The starting design was a helical minibinder of 67 residues, modelled against a GGDEF domain-containing protein from Holdemanella. All structures and binding outcomes described here were predicted by computer rather than measured at the bench.

Target: MTKCFNRRAYDSDMEKLDLNTEWAYISLDLNGLKQANDSLGHSAGDELICAASNCMKFAFASYGKIYRMGGDEFVVWIQNSVSNLDSILQVFDATIHDWHGKYSNSISVSYGVVKSSEKSFDSVQEISKLADERMYQNKKDYYTTSCNDRRR

Starting design: QREPTQEEIYEIFEKNFGVTKKQLLENYAKRFGTSGPSSERIVANHLLNLYKTFSKERIRKFLREFQ

The predicted pose of the binder on its target:
């Protein structure tokens, strides 16, 4: 498996961060991991985890750090170029869209973004909760008619 | 106001950093493998994001990290 930082590294790094700097926090879920493991075996699940990790490293590693929180959950902490985040995310989205593997034809990732510019945040817990809510809402909107449809 | 074209991005990197499009594509393939960028457009956009963000010296460091 391609290396991301683990939950212990995340905990250590987040306790040391200055929240009054420019940053973005991205909470990400790899969709379909359980189904791949259950129906196609551990190699298919490992392929998806490696692919997610590699796509995230390609898109984000120049700008921050990538953490695998466990199972199918990832966090990306962006420390540079928050003003260009939309363009960075477009590269990530395209890379995910074009991916296909040996066991799985495609990969799907849902994510939610929180930026330091939105408000004064008091804790990483506040930030992570909001990012998780946005990720979940975006996952929900994918399966139901979206209220956030200025693009549609 | 007009964003550079894909080919203009590669020209910018050749002029400023002395690396050809061919070298960049080969290096991206080596570093990121078959699960990395699948097209010249994705590589170009990745390069443009670096160019917008970082000093030339920092970009030279990134380019050296391919080897």
């Amino acid at each position: 498996m391609t290396k991301c930082f683990n939950r212990r590294a995340y905990d250590s790094d987040m306790e040391k961060l200055d929240l009054n700097t420019e940053w973005a926090y991205i909470s990400l879920d790899l969709n379909g991991l359980k189904q791949a493991n259950d129906s196609l075996g551990h190699s298919a699940g490992d392929e998806l985890i490696c692919a997610a990790s590699n796509c995230m490293k390609f898109a984000f590693a120049s700008y921050g750090k990538i953490y695998r929180m466990g199972g199918d959950e990832f966090v990306v902490w962006i420390q540079n170029s928050v003003s260009n985040l939309d363009s960075i995310l477009q590269v990530f989205d395209a890379t995910i869209h074009d991916w296909h593997g040996k066991y799985s034809n495609s990969i799907s990732v849902s994510y939610g973004v929180v930026k330091s510019s939105e408000k004064s945040f008091d804790s990483v817990q506040e930030i992570s909760k909001l990012a998780d809510e946005r990720m979940y809402q975006n996952k929900k909107d994918y399966y139901t008619t979206s209220c956030n449809d200025r693009r549609r | 106001q007009r964003e550079p074209t894909q080919e203009e991005i590669y020209e910018i990197f050749e002029k400023n950093f002395g690396v050809t499009k061919k070298q960049l594509l080969e290096n991206y393939a080596k570093r990121f493998g078959t699960s990395g960028p699948s097209s010249e457009r994705i590589v170009a956009n990745h390069l443009l994001n670096l160019y917008k963000t970082f000093s030339k010296e920092r970009i030279r460091k990134f380019l050296r990290e391919f080897q």

Binder helices 2 and 3 converged on target F58, surrounding it with Y28, F32, P37, I42 and H46. At one end of the interface, binder S38 hydrogen-bonded to target D98. At the other, binder T53 and F54 rested against target Y63 and its neighbours. Each variant was compared with the baseline, the best design up to that point.

Changing H to Q at position 46, in helix 3, was predicted to improve binding greatly. Glutamine kept histidine's packing on target F58 and the hydrogen bond to its backbone, and also reached target V91. The binder shifted: P37 and I42 left target F58, while Y28 bonded to target D98 and F32 met target N54 and C55. A flexible side chain may have let the helices settle better than a rigid ring did. This variant became the baseline.

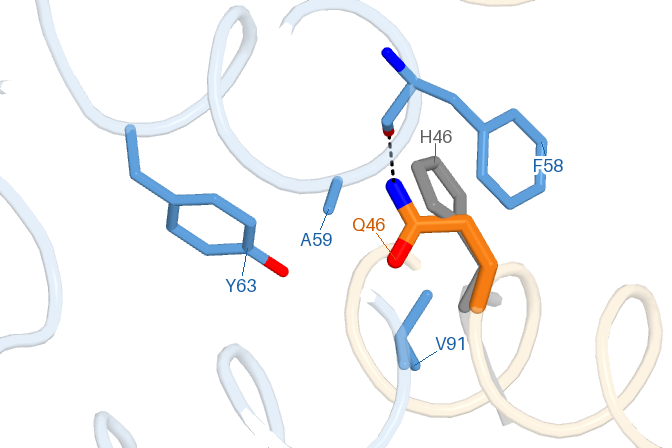
H to Q at position 46 beside target F58, A59, Y63 and V91, with the old side chain gray, the new one orange and target residues blue. Throughout, dashed lines are the polar contacts of just the one model drawn; some don't hold up in repeat predictions, and the text doesn't count them.

With I to A at position 42, E to S at 65 and F to A at 66, the design was expected to be a much weaker binder. No reliable complex emerged. In the baseline, I42 lay against target A94 and D98, while in helix 4, E65 bonded to target T2 and F66 touched target F58. Lost hydrophobic packing was a plausible cause, though no single change could be blamed.

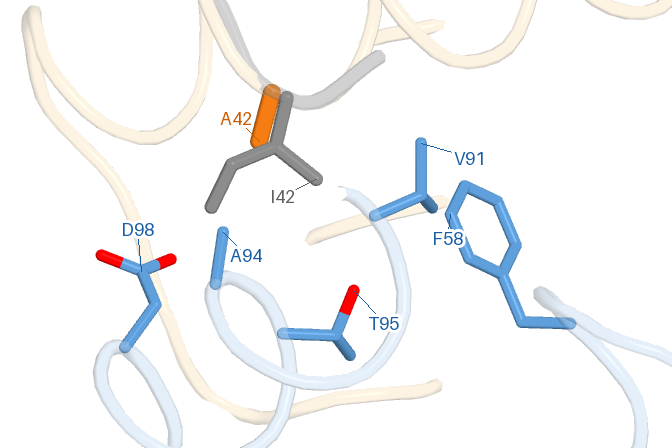
I to A at position 42, overlaid on the baseline pose near target F58, A94 and D98.

Q to E at position 23 left predicted binding about the same. Neither side chain at this helix 2 site made a lasting target contact. The hydrogen bond from binder E65 to target T2 disappeared, suggesting that it was dispensable. The change was not kept.

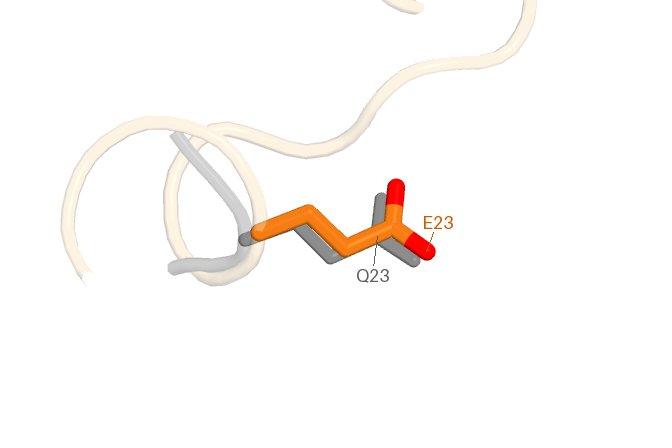
Q to E at position 23, with no target residue near enough to show.

A variant combining Y to G at position 28, R to I at 31 and T to V at 53 was far less likely to bind, by the model, and its placement was uncertain. Glycine removed the ring that had met target F58 and the hydroxyl that could bond to target D98, and may also have loosened helix 2. Binder R31 had touched target M1, whereas T53 had only grazed the surface.

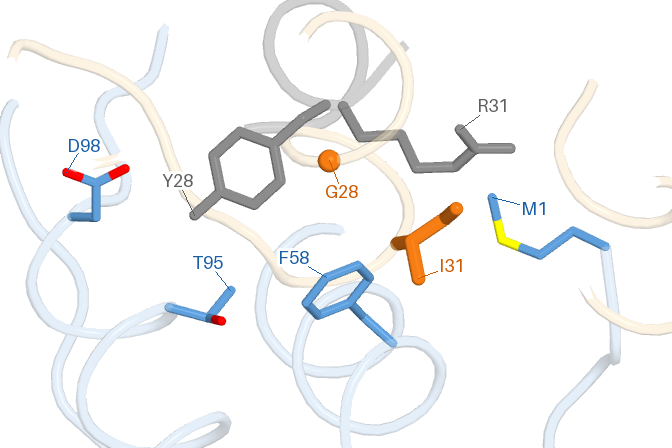
R to I at position 31 and Y to G at 28, overlaid on the baseline pose near target M1, F58 and D98.

Together, Y to K at position 28, R to L at 31 and G to Y at 33 were predicted to impair binding severely. The model found no dependable arrangement. Lysine could in principle pair with target D98, but lacks tyrosine's flat face for target F58. A bulky residue at 33 might also have strained the binder loop beside target H100.

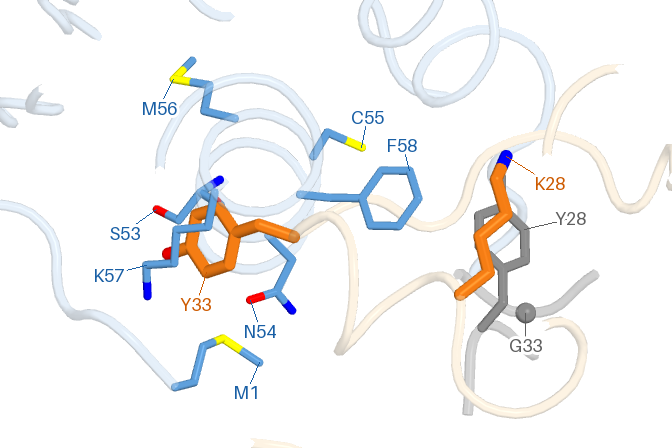
G to Y at position 33 and Y to K at 28, overlaid on the baseline pose near target N54, C55 and F58.

A much weaker binder was expected from I to V at position 42, N to Y at 49 and E to G at 65. These changes shortened the side chain against target A94, replaced the amide bonded to the backbone of target S87, and put a flexible glycine into helix 4. With no trustworthy complex, their separate effects remained unclear.

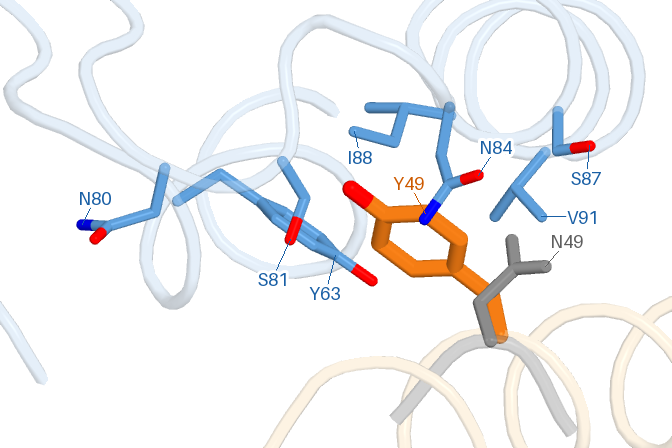
N to Y at position 49, overlaid on the baseline pose near target Y63, S87 and I88.

On its own, Q to F at position 46 made the design far less likely to bind, by the model, which could no longer place it reliably. Phenylalanine's side chain cannot hydrogen-bond to the backbone of target F58, and its rigid ring may have fitted poorly beside target F58 and V91.

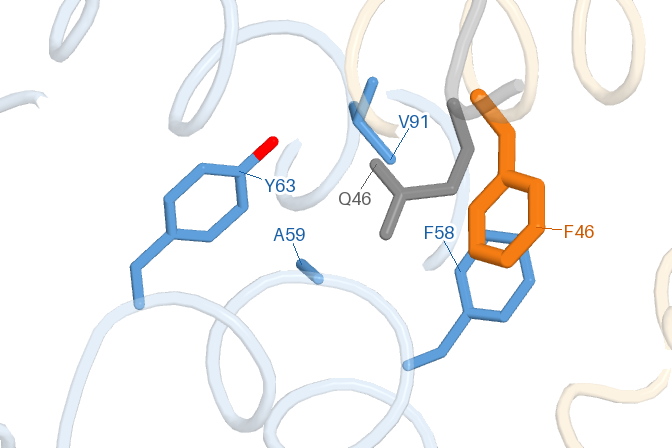
Q to F at position 46, overlaid on the baseline pose near target F58, A59, Y63 and V91.

Combining F to L at position 32, T to I at 34 and Q to F at 46 was predicted to impair binding, though less than the change at 46 alone. The smaller L32 still met target N54 and F58 but lost target C55 and T95, and I34 traded target H100 for W99. Binder F46 touched target F58 without glutamine's hydrogen bond, while Y28 and S39 lost their bonds to target D98. The contacts did not explain why the combination was milder.

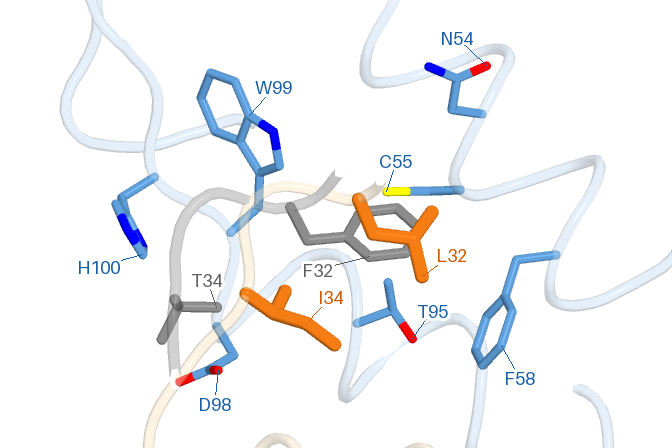
F to L at position 32 and T to I at 34, beside target N54, F58, D98 and W99.

The variant with F to D at position 32, I to Y at 42 and F to V at 66 was expected to be a far weaker binder. It had no convincing docked position. Binder F32 had nestled among target N54, C55, F58, T95 and W99, a largely nonpolar site where burying a charge would probably be costly. The other changes added bulk near target A94 and took another ring from beside target F58.

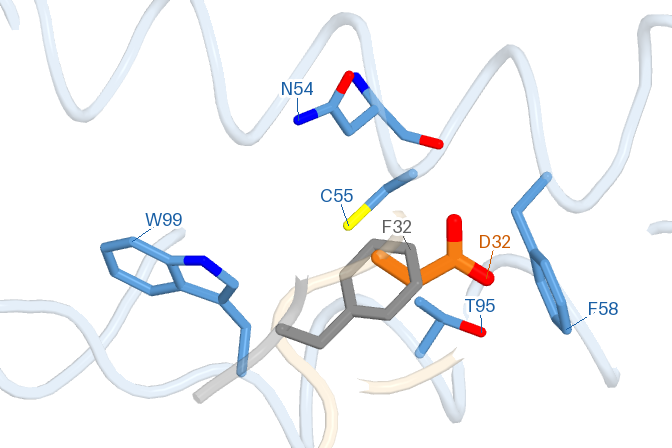
F to D at position 32, overlaid on the baseline pose among target N54, C55, F58, T95 and W99.

E to R at position 65 was predicted to impair binding sharply, leaving no credible complex. Losing the bond to target T2 seemed an insufficient reason, since it had vanished harmlessly before. The reversed charge may have repelled target K3 or disturbed the binder's own arginine-rich helix 4.

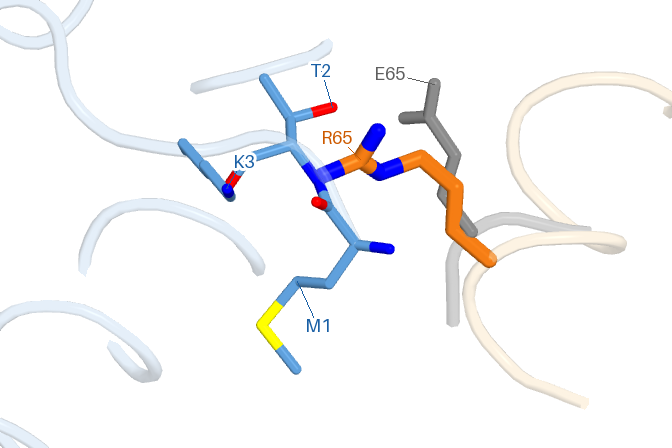
E to R at position 65, overlaid on the baseline pose near target M1, T2 and K3.

With T to G at position 34, S to R at 38 and F to Q at 54, the design was expected to be a stronger binder. Where serine had hydrogen-bonded to target D98, arginine lay against it and formed a salt bridge. Binder Q54 exchanged packing on target S62 and Y63 for a hydrogen bond to target N80. In the binder loop, G34 eased away from the surface and the G33 backbone bonded to target H100. Better polar pairing may have helped, but no change was tested alone. All three entered the baseline.

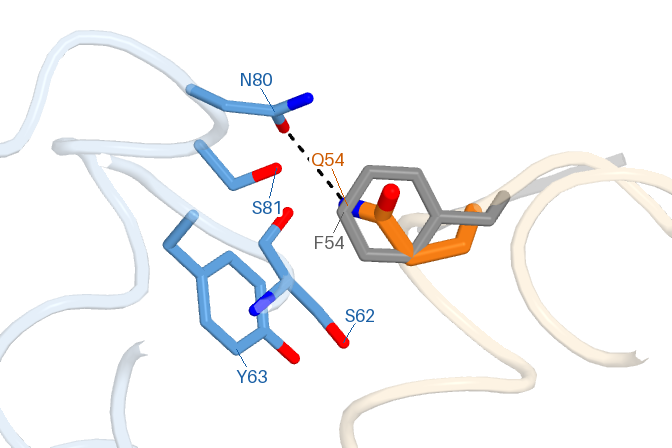
F to Q at position 54, beside target S62, Y63, N80 and S81.

N to E at position 16, K to E at 22 and E to K at 26 left the design about as likely to bind, by the model. These sites in helices 1 and 2 had no persistent target contact before or after, which probably explained their tolerance of new charges. The baseline stayed as it was.

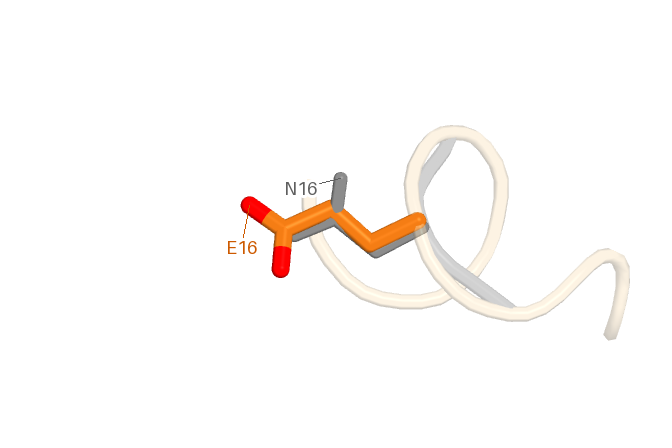
N to E at position 16, with no target residue within drawing range.

Predicted binding was essentially unchanged by R to A at position 31, Q to N at 46 and K to L at 52. The shorter amide at 46 preserved glutamine's contacts with target F58 and V91, and the other two sites had only brushed the target. Binder N49 and T53 lost their contacts with target Y63 at no evident net cost. The changes were not carried forward.

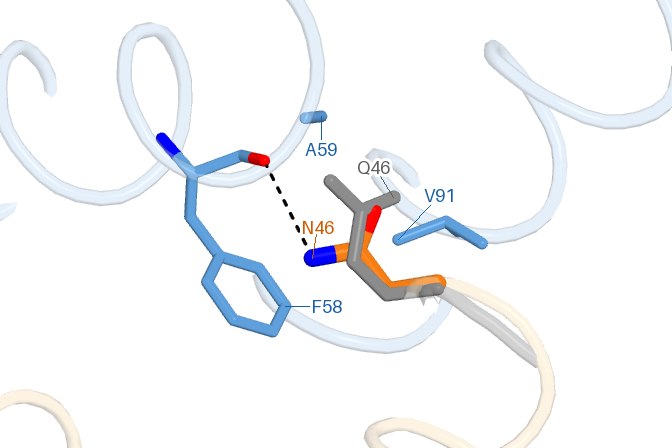
Q to N at position 46, beside target F58, A59 and V91.

Changing Q to M at position 46 was expected to give a similarly strong binder. Methionine fitted against target F58 and V91 without the backbone hydrogen bond, suggesting that shape mattered more here than the bond did. The baseline kept glutamine.

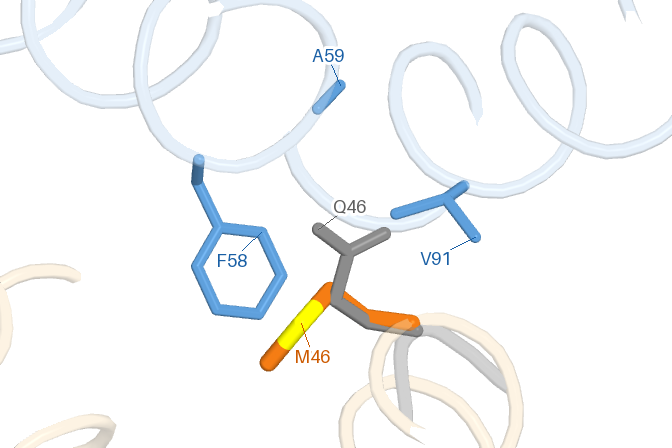
Q to M at position 46, beside target F58, A59 and V91.

G to H at position 33, I to W at 42 and T to H at 53 were together predicted to impair binding greatly. Although H33 engaged target H100, W42 lost isoleucine's contact with target D98, and H53 kept target N84 but lost target Y63 and S81. Binder R38 stopped packing against target D98, and N49 lost bonds to target Y63 and the S87 backbone. The larger side chains may have lifted helix 3 from its seat.

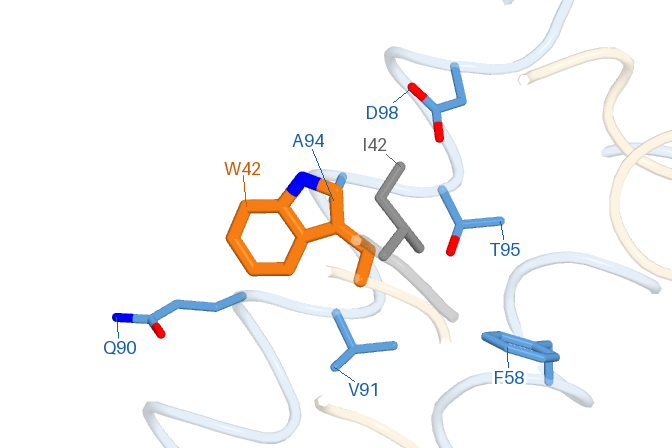
I to W at position 42, beside target F58, V91, A94 and D98.

By the model, a variant carrying I to W at position 42, N to V at 45 and T to K at 53 was much less likely to bind. New contacts formed, including W42 with target Q90 and V45 with target V91. However, positions 42 and 38 again lost their packing on target D98, and K53 retained only target S81. Tryptophan was a shared suspect in this variant and the previous one, but position 53 had also changed in both.

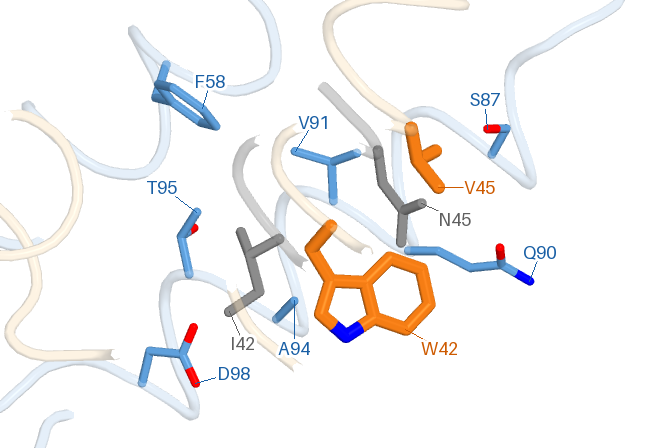
I to W at position 42 and N to V at 45, beside target Q90, V91, A94 and D98.

Q to N at position 46, L to R at 48 and R to K at 58 were predicted neither to improve nor to impair binding appreciably. Asparagine again reproduced glutamine's contacts, and position 48 stayed off the interface. Binder K58 gave up arginine's hydrogen bond to the backbone of target S62, apparently a minor contact. The baseline was retained.

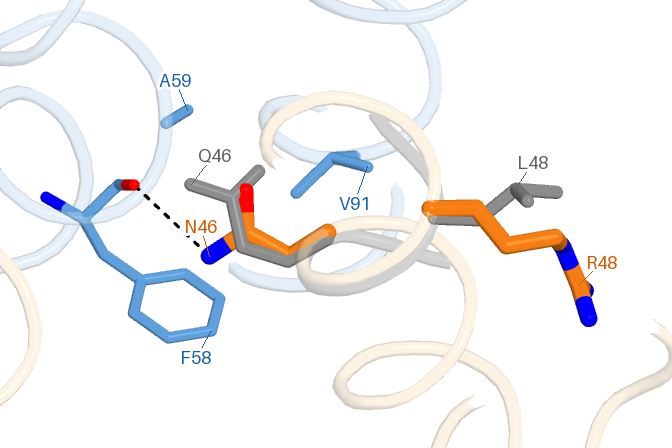
Q to N at position 46 and L to R at 48, with target F58, A59 and V91.

The best design overall carried H to Q at position 46, T to G at 34, S to R at 38 and F to Q at 54. Its interface was modelled with confidence, and it was expected to be a much stronger binder than the start.

Final design: QREPTQEEIYEIFEKNFGVTKKQLLENYAKRFGGSGPRSERIVANQLLNLYKTQSKERIRKFLREFQ

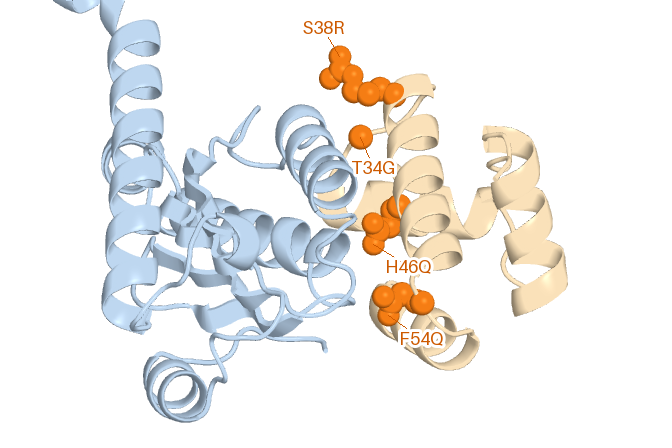
The whole final complex, with the target pale blue, the binder pale orange and side chains that differ from the start as orange spheres.

The predictions favored a binder that gathered aromatic side chains around target F58, here Y28, F32, F62 and F66. Position 46 gave the clearest lesson: glutamine, asparagine or methionine suited the space by target F58 and V91, whereas the rings of histidine and phenylalanine fared much worse. Target D98 was best served by hydrogen bonds from binder Y28 and S39, a salt bridge from R38 and packing from I42, with glycines in the neighbouring loop. Modest polar side chains at binder positions 49, 53 and 54 matched target S87, Y63 and N80, although these preferences, like most outside position 46, rested on grouped changes. The predictions argued against stripping away the aromatic cluster, resizing I42, enlarging T53 or putting arginine in place of E65.